Designing a minibinder against a Paraflavitalea Zn-ribbon protein

The target is a DUF2116 family Zn-ribbon domain-containing protein from Paraflavitalea, with this sequence: MNNEARTCPTCGKTIKGRADKRFCDDYCRNNYNNQLNSDSVNYVRNVNNILRRNRRILEETMEGVERATARSKAELAKKGYRFDFFTSIFTNKEKETYYYCYEYGFKEIAHDKCIIVRNKTQKLEAAGGKG

Its binding site lies mostly on strands, where Ala70, Tyr98, Ile109, Ile115 and Val117 offer a largely hydrophobic surface. Polar residues accompany them, including Glu66, Arg67, Glu94, Glu96, Lys107, His111 and Lys113.

The starting binder is a helical protein of 90 residues: ESRFERLMRLLRRNRREVAEVLREVKDKEGFLEGIAKGEMDASVHLATLLAKLEVNEEAMEALMNFYGSGDATEKEVEELAKEIKKIMNQ

Predicted complex (target, then binder):
């Protein structure tokens, strides 16, 4: 087994000792594992925040509108909308695809425009889990 | 001018270009019925077709303002469906 270039994943120092040793000490190993756990929680939190922000952007765009409105994709992007994040997809009989962030969604149309809609049949939980 | 009056004026003004994009409709009867009932899927489908030509963009926006407001009456959506049928048949 070739051990000459082994480095600690936490601190970057050369690891000395047994060939199966992966960390300098227990401190480095514990910090690495803690970092992995924190990164996972932060990732989930970040995705949730993006989805909430997307929903808020659509909600604000629909203010004073009951059924549907049109906007350019550039207008949504300027507000910070993240098109690669959504909670669900719906495709109707006409092969029209809607991307939803919770109860608000959009459908792309020609010339970089979108039709923004509200799904009135979507039910929200009564438990008050608002963040 | 009301949202409905603006929509009707723009559809009539652009009737040739509207007719052009409406040729794509395969189920004309179902499409017209949906418009006459004020169904969202029919309105969005019509807007999608209108958006295909830039000249129809103003009519597409008028349609969304009309339907999106929630103020559309049964008589107005029936009259819209009649106008769309008239345009499709020219």
């Amino acid at each position: 087994m070739n051990n000459e270039a082994r480095t600690c994943p936490t601190c970057g120092k050369t690891i000395k000792g047994r060939a199966d040793k992966r960390f300098c000490d227990d401190y480095c190993r514990n910090n690495y594992n803690n970092q992995l756990n924190s990164d996972s929680v932060n990732y989930v939190r970040n995705v949730n925040n993006i989805l909430r922000r997307n929903r808020r952007i659509l909600e604000e765009t629909m203010e004073g509108v009951e059924r549907a409105t049109a906007r350019s994709k550039a207008e949504l992007a300027k507000k910070g909308y993240r098109f690669d994040f959504f909670t669900s997809i719906f495709t109707n009989k006409e092969k029209e695809t809607y991307y939803y962030c919770y109860e608000y969604g959009f459908k792309e149309i020609a010339h970089d425009k979108c039709i923004i809609v509200r799904n009135k049949t979507q039910k929200l939980e009564a438990a008050g889990g608002k963040g | 001018e009301s949202r409905f009056e603006r929509l009707m004026r723009l559809l009539r003004r652009n009737r040739r270009e509207v007719a052009e994009v409406l040729r794509e409709v395969k189920d004309k009867e179902g499409f017209l019925e949906g418009i006459a009932k004020g169904e969202m899927d029919a309105s969005v489908h019509l807007a999608t077709l209108l958006a295909k030509l830039e000249v129809n963009e103003e009519a597409m926006e008028a349609l969304m303002n009309f339907y999106g407001s929630g103020d559309a009456t049964e008589k107005e959506v029936e009259e819209l469906a009649k106008e769309i049928k008239k345009i499709m048949n020219q």

Each round makes replacements in the running best and is compared with it. All structures and outcomes here are computed rather than measured, so real binding may differ.

What does Thr48Ile do in the binder's third helix? Predicted affinity decreases. Thr48 hydrogen-bonds to target Lys107 and rests against target Ile109. The variant cannot be placed reliably, but isoleucine has no hydroxyl, so losing that bond is a plausible cost.

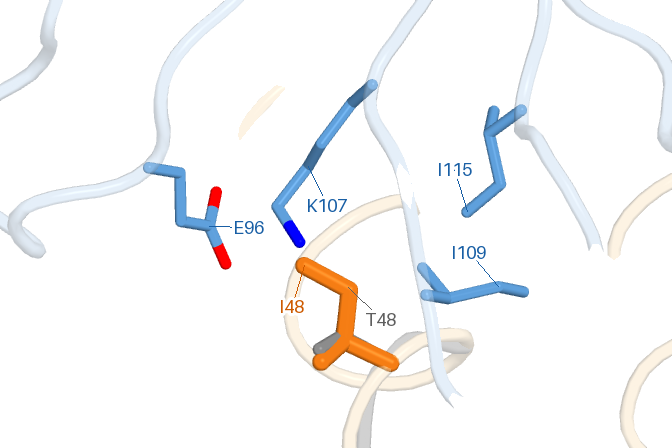
Thr48Ile laid onto the earlier pose, with the old side chain gray, the new one orange, and target Lys107 and Ile109 blue. Each close-up shows one of several predicted models, with close polar atoms joined by dashes; only those that persist from model to model count as bonds in the text.

How about Thr48Trp + Leu53Ser? This is a far poorer predicted binder, with no dependable pose. Tryptophan may crowd the space beside target Lys107 and Ile109. However, the binder's loop also loses Leu53, which grazes target His111, and the effects cannot be separated.

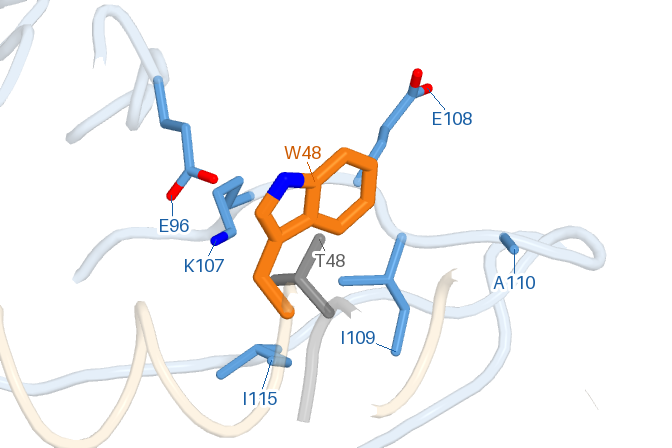
Thr48Trp with target Glu96, Lys107 and Ile109.

What follows from Ala51Trp + Glu54Leu? By the model, the design is much less likely to bind. Binder Ala51, in the third helix, lies against target Ile109 and hydrogen-bonds through its backbone to target His111, which the binder's loop residue Glu54 only brushes. Tryptophan may not fit where alanine sits, though the new arrangement is uncertain and either replacement could be responsible.

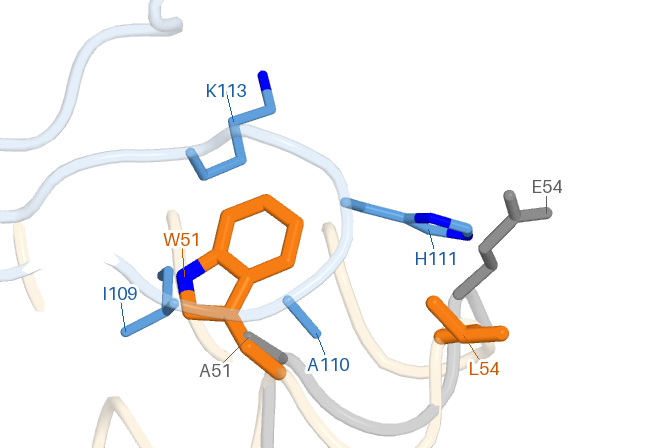
Ala51Trp + Glu54Leu with target Ile109 and His111.

Where does Val44Tyr, also in the third helix, rank? It is far inferior by the score. Valine meets target Ile115 in a compact hydrophobic contact. A large aromatic ring may overfill that space, although there is no trustworthy pose to confirm it.

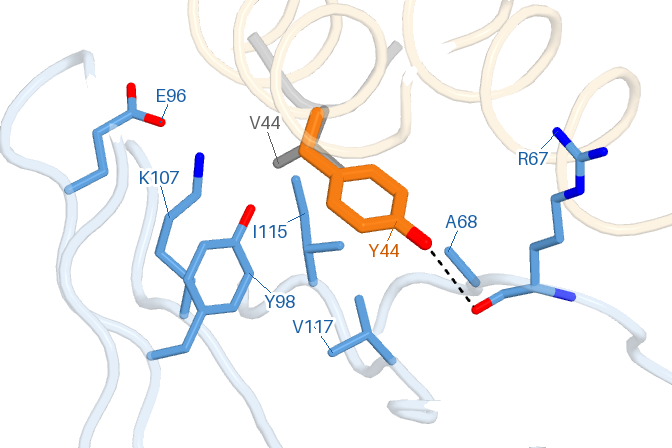
Val44Tyr with target Tyr98, Lys107 and Ile115.

Turning to the fourth helix, what comes of Tyr67Gln + Gly68Asn? The pair makes a poorer predicted binder, whose placement is unclear. Binder Tyr67 leans on target Arg67, while binder Gly68 forms a backbone-to-backbone hydrogen bond with target Glu66. Removing the ring or disturbing that close approach could each loosen the hold on this target loop.

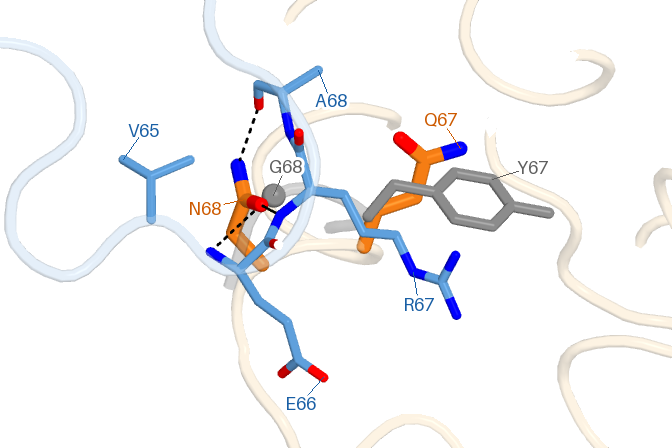
Tyr67Gln + Gly68Asn with target Glu66, Arg67 and Ala68.

And Gly68Arg alone? Predicted affinity decreases. The model leaves the complex unresolved, so the fate of the bond to target Glu66 is unknown. One possibility is that a positive charge is unwelcome near target Arg67.

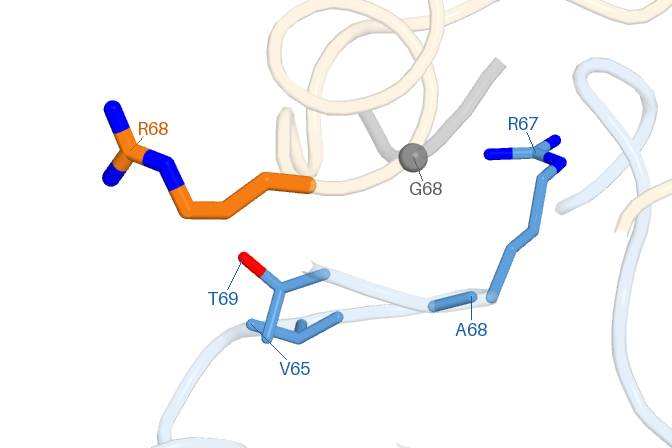
Gly68Arg with target Arg67, Ala68 and Thr69.

What happens when a side chain shrinks, as in Val44Ala? Binding becomes far less likely by the model, and no convincing pose emerges. Alanine probably falls short of target Ile115. Taken with the tyrosine result, this suggests a space suited to something about valine's size.

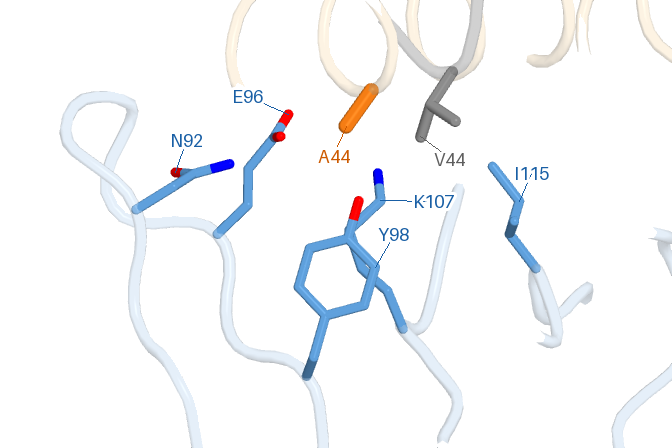
Val44Ala with target Tyr98 and Ile115.

How does Glu54Pro fare in the loop between the third and fourth helices? Predicted affinity increases, and this variant displaces the start as the running best. Proline settles against target His111, which glutamate hardly reaches. Elsewhere, binder His45 gains a hydrogen bond to target Glu96, and binder Thr48 now packs against target Lys107. Proline restricts the backbone and may steady the loop and its neighboring helix.

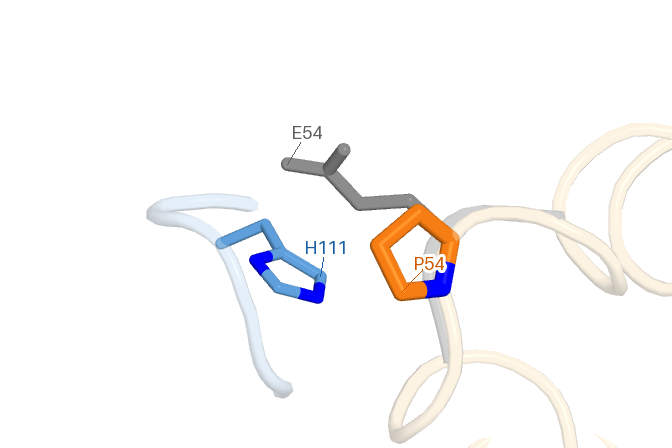
Glu54Pro with target His111.

With proline carried forward, what does Thr48Arg bring? The result is far inferior by the score. Threonine sits against target Lys107 and Ile109. Arginine's contacts cannot be assigned, but a long, positive side chain beside that lysine could cause both crowding and repulsion.

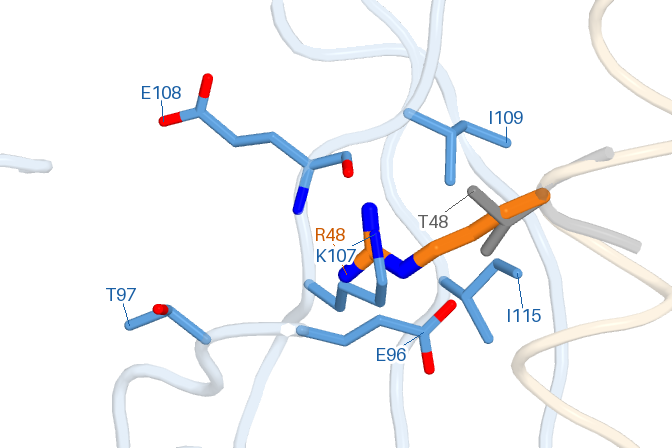
Thr48Arg laid onto the earlier pose, with target Lys107 and Ile109.

What of Thr48Gln + Pro54Leu? Predicted affinity decreases sharply, and the binder finds no clear seat. Glutamine is polar but longer than threonine, and may fit badly at target Lys107 and Ile109. The proline against target His111 goes too, so this round isolates neither replacement.

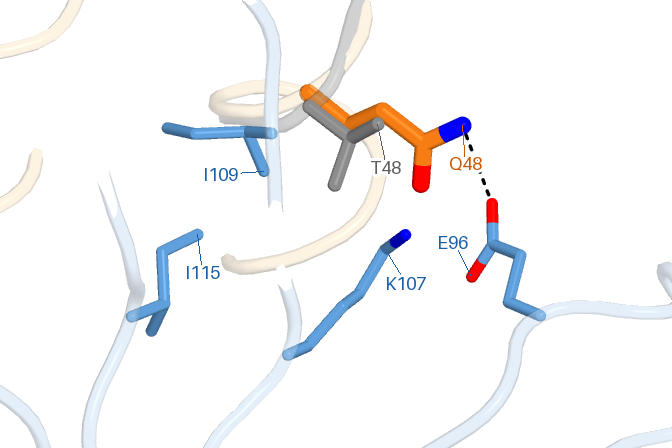
Thr48Gln with target Lys107, Ile109 and Ile115.

How does Asp41Met + Gly68Leu compare? It is about level by the score, and the running best stays. In the third helix, methionine packs against target Tyr98, which aspartate only skims. Leucine lies against target Ala68, Thr69 and Ile115, and the backbone bonds at this position shift from target Glu66 and Arg67 to Arg67 and Ala68. Binder Gly38 and Ser43 also gain bonds to target Arg67. However, binder His45 loses its hold on target Glu96, and binder Thr48 its packing against target Lys107, so gains and losses may cancel.

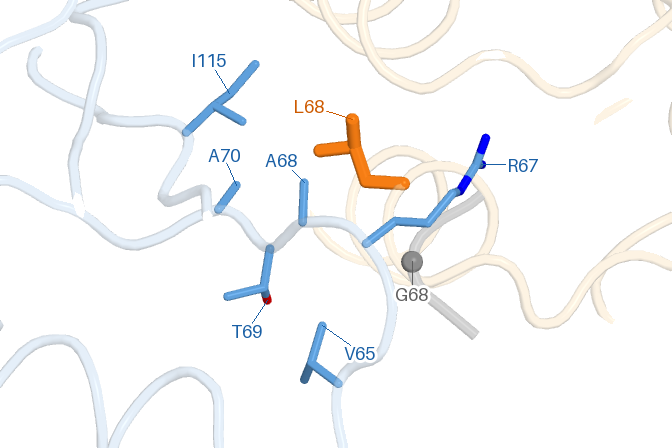
Gly68Leu with target Arg67, Ala68, Thr69 and Ile115.

What does Val77Tyr do in the fifth helix? It gives a better predicted binder and is carried forward. Valine has no consistent contact with the target, whereas tyrosine just reaches target Arg67. So light a touch does not fully explain the gain.

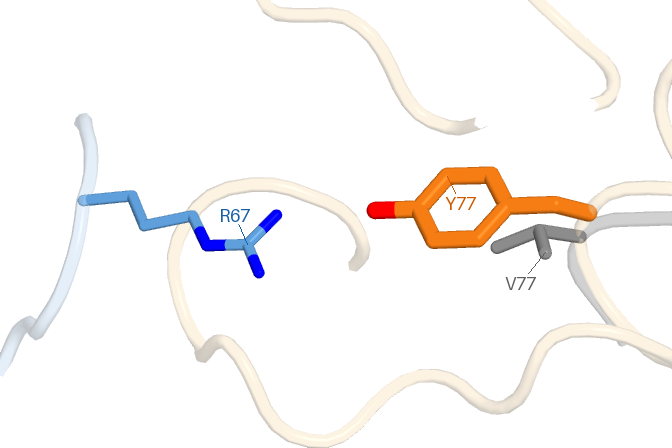
Val77Tyr with target Arg67.

Back in the third helix, what is the effect of His45Lys? Predicted affinity decreases greatly. Histidine packs against target Glu94 and Glu96 and hydrogen-bonds to the latter, while lysine forms salt bridges with both. Meanwhile binder Met60 leaves target Ala70, and binder Met64 moves from target Ile115 to Ala68 and Thr69. Pairing charges apparently cannot make up for histidine's fit and the altered packing.

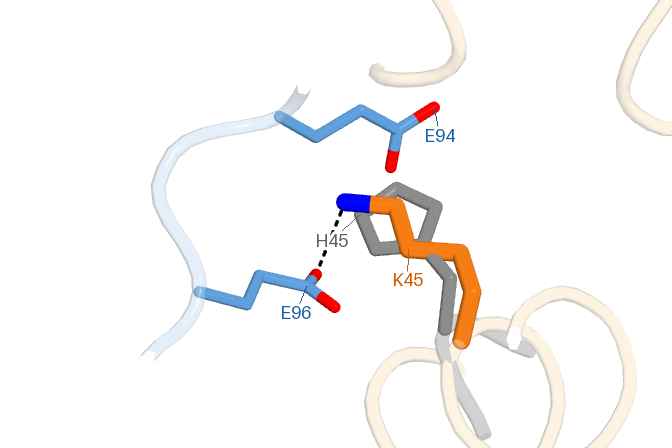
His45Lys with target Glu94 and Glu96.

Where does Glu61Gln + Ser69Ala, in the fourth helix, leave the design? It is superior by the score and becomes the running best. Binder Glu61, salt-bridged to target Lys113 at the start, has no steady partner by this stage, and glutamine merely grazes target Ala70. Serine and alanine alike only brush target Glu66. These contacts leave the improvement unexplained.

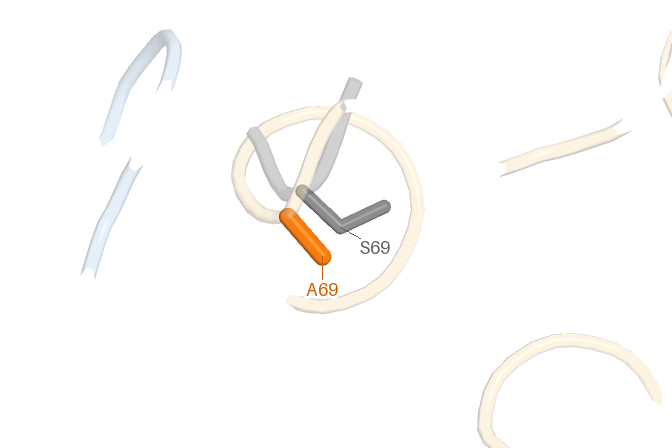
Ser69Ala, with no target residue close enough to be drawn.

What if one ring is exchanged for another, with Tyr67His? The design is less likely to bind, by the model. Tyrosine covers target Arg67 and Ala68, but histidine keeps only Arg67. Binder Met40 also loses target Tyr98, and binder Met60 loses target Ile109, suggesting that the larger ring helps seat the wider interface.

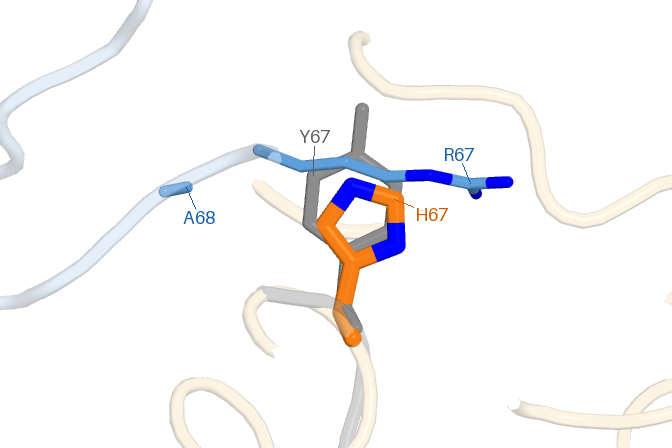
Tyr67His with target Arg67 and Ala68.

How does the design respond to Met60Phe + Met64Val in the fourth helix? Predicted affinity increases, and both replacements are kept. Phenylalanine retains methionine's contacts with target Ala70 and Ile109 and adds target Lys113 and Ile115. Binder position 64 trades target Ile115 for Thr69, and binder Val44 loses contact with target Lys107. The ring may fill the hydrophobic surface more fully while valine makes room, but neither is tested alone.

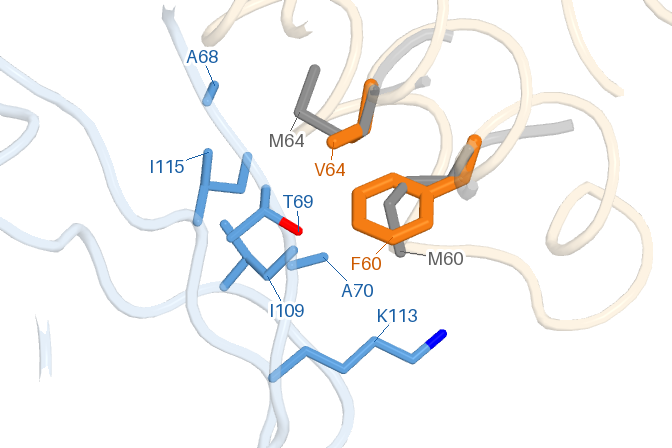
Met60Phe + Met64Val with target Thr69, Ala70, Ile109, Lys113 and Ile115.

What does Pro54Leu do by itself? It yields a far poorer predicted binder. Leucine still rests on target His111, but the hydrogen bonds from binder His45 to target Glu96 and from the backbone of binder Lys52 to target His111 disappear. Proline's value therefore seems to lie in shaping the loop, beyond simply making contact.

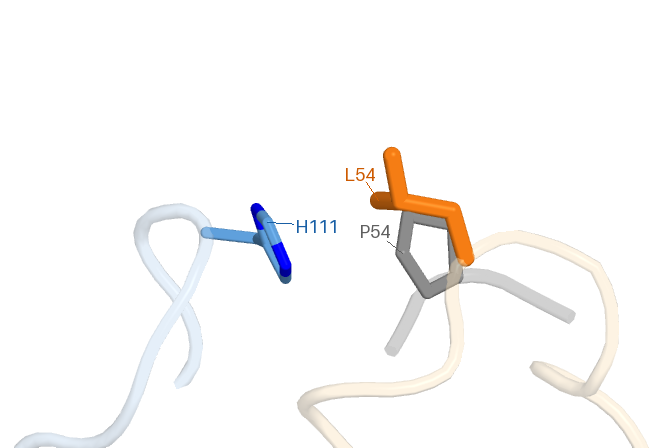
Pro54Leu with target His111.

And what comes of Glu57Lys + Gly68Asn? By the model, binding is much less likely, and the pose is in doubt. Binder Glu57 forms a salt bridge with target Lys113, so reversing its charge probably brings repulsion. Asparagine may also disturb glycine's backbone bonds to target Glu66 and Arg67, and the share of each replacement is unknown.

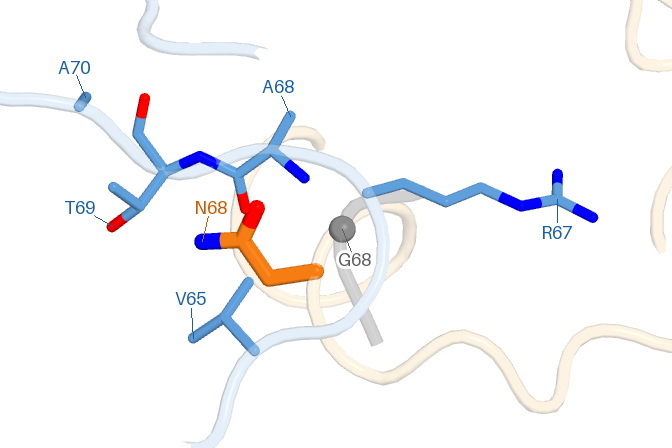
Gly68Asn laid onto the earlier pose, with target Arg67, Ala68 and Thr69.

The overall best carries Glu54Pro + Met60Phe + Glu61Gln + Met64Val + Ser69Ala + Val77Tyr. It is a far better predicted binder than the start, with a confidently modelled interface, and its sequence is: ESRFERLMRLLRRNRREVAEVLREVKDKEGFLEGIAKGEMDASVHLATLLAKLPVNEEAFQALVNFYGAGDATEKEYEELAKEIKKIMNQ

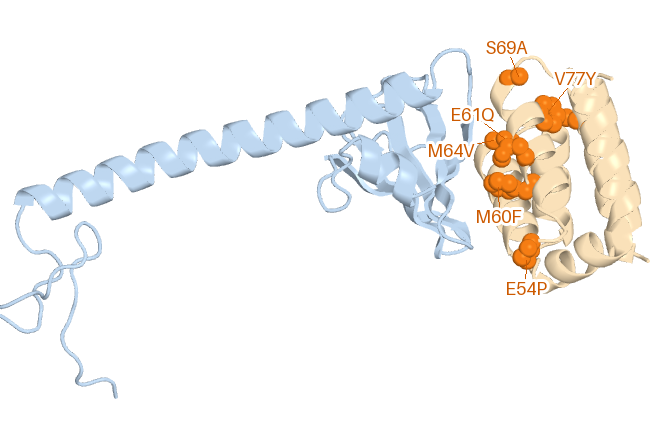
The whole final complex, with the target pale blue, the binder pale orange, and side chains that differ from the start as orange spheres.

What, then, does this target want? Over its hydrophobic strands, the predictions favor closely sized side chains: binder Met40 and Val44 against target Tyr98, Val117 and Ile115, a small Ala51 against target Ile109, and the binder pair Phe60 and Val64 spanning target Thr69, Ala70, Ile109 and Ile115. Among its polar residues, they favor binder His45 at target Glu96, binder Thr48 at target Lys107, and an acidic Glu57 facing target Lys113. Binder Pro54 suits the edge at target His111, while binder Tyr67 and the backbone of Gly68 hold the loop around target Arg67, with binder Tyr77 nearby.

In the binder, the predictions argue against much larger or smaller residues at 44, lysine at 45, isoleucine or arginine at 48, leucine in place of Pro54, histidine at 67 and arginine at 68, although leucine at 68 is tolerated alongside Met41. Bulk at 51 and a positive charge at 57 are also suspect, on the evidence of paired replacements only.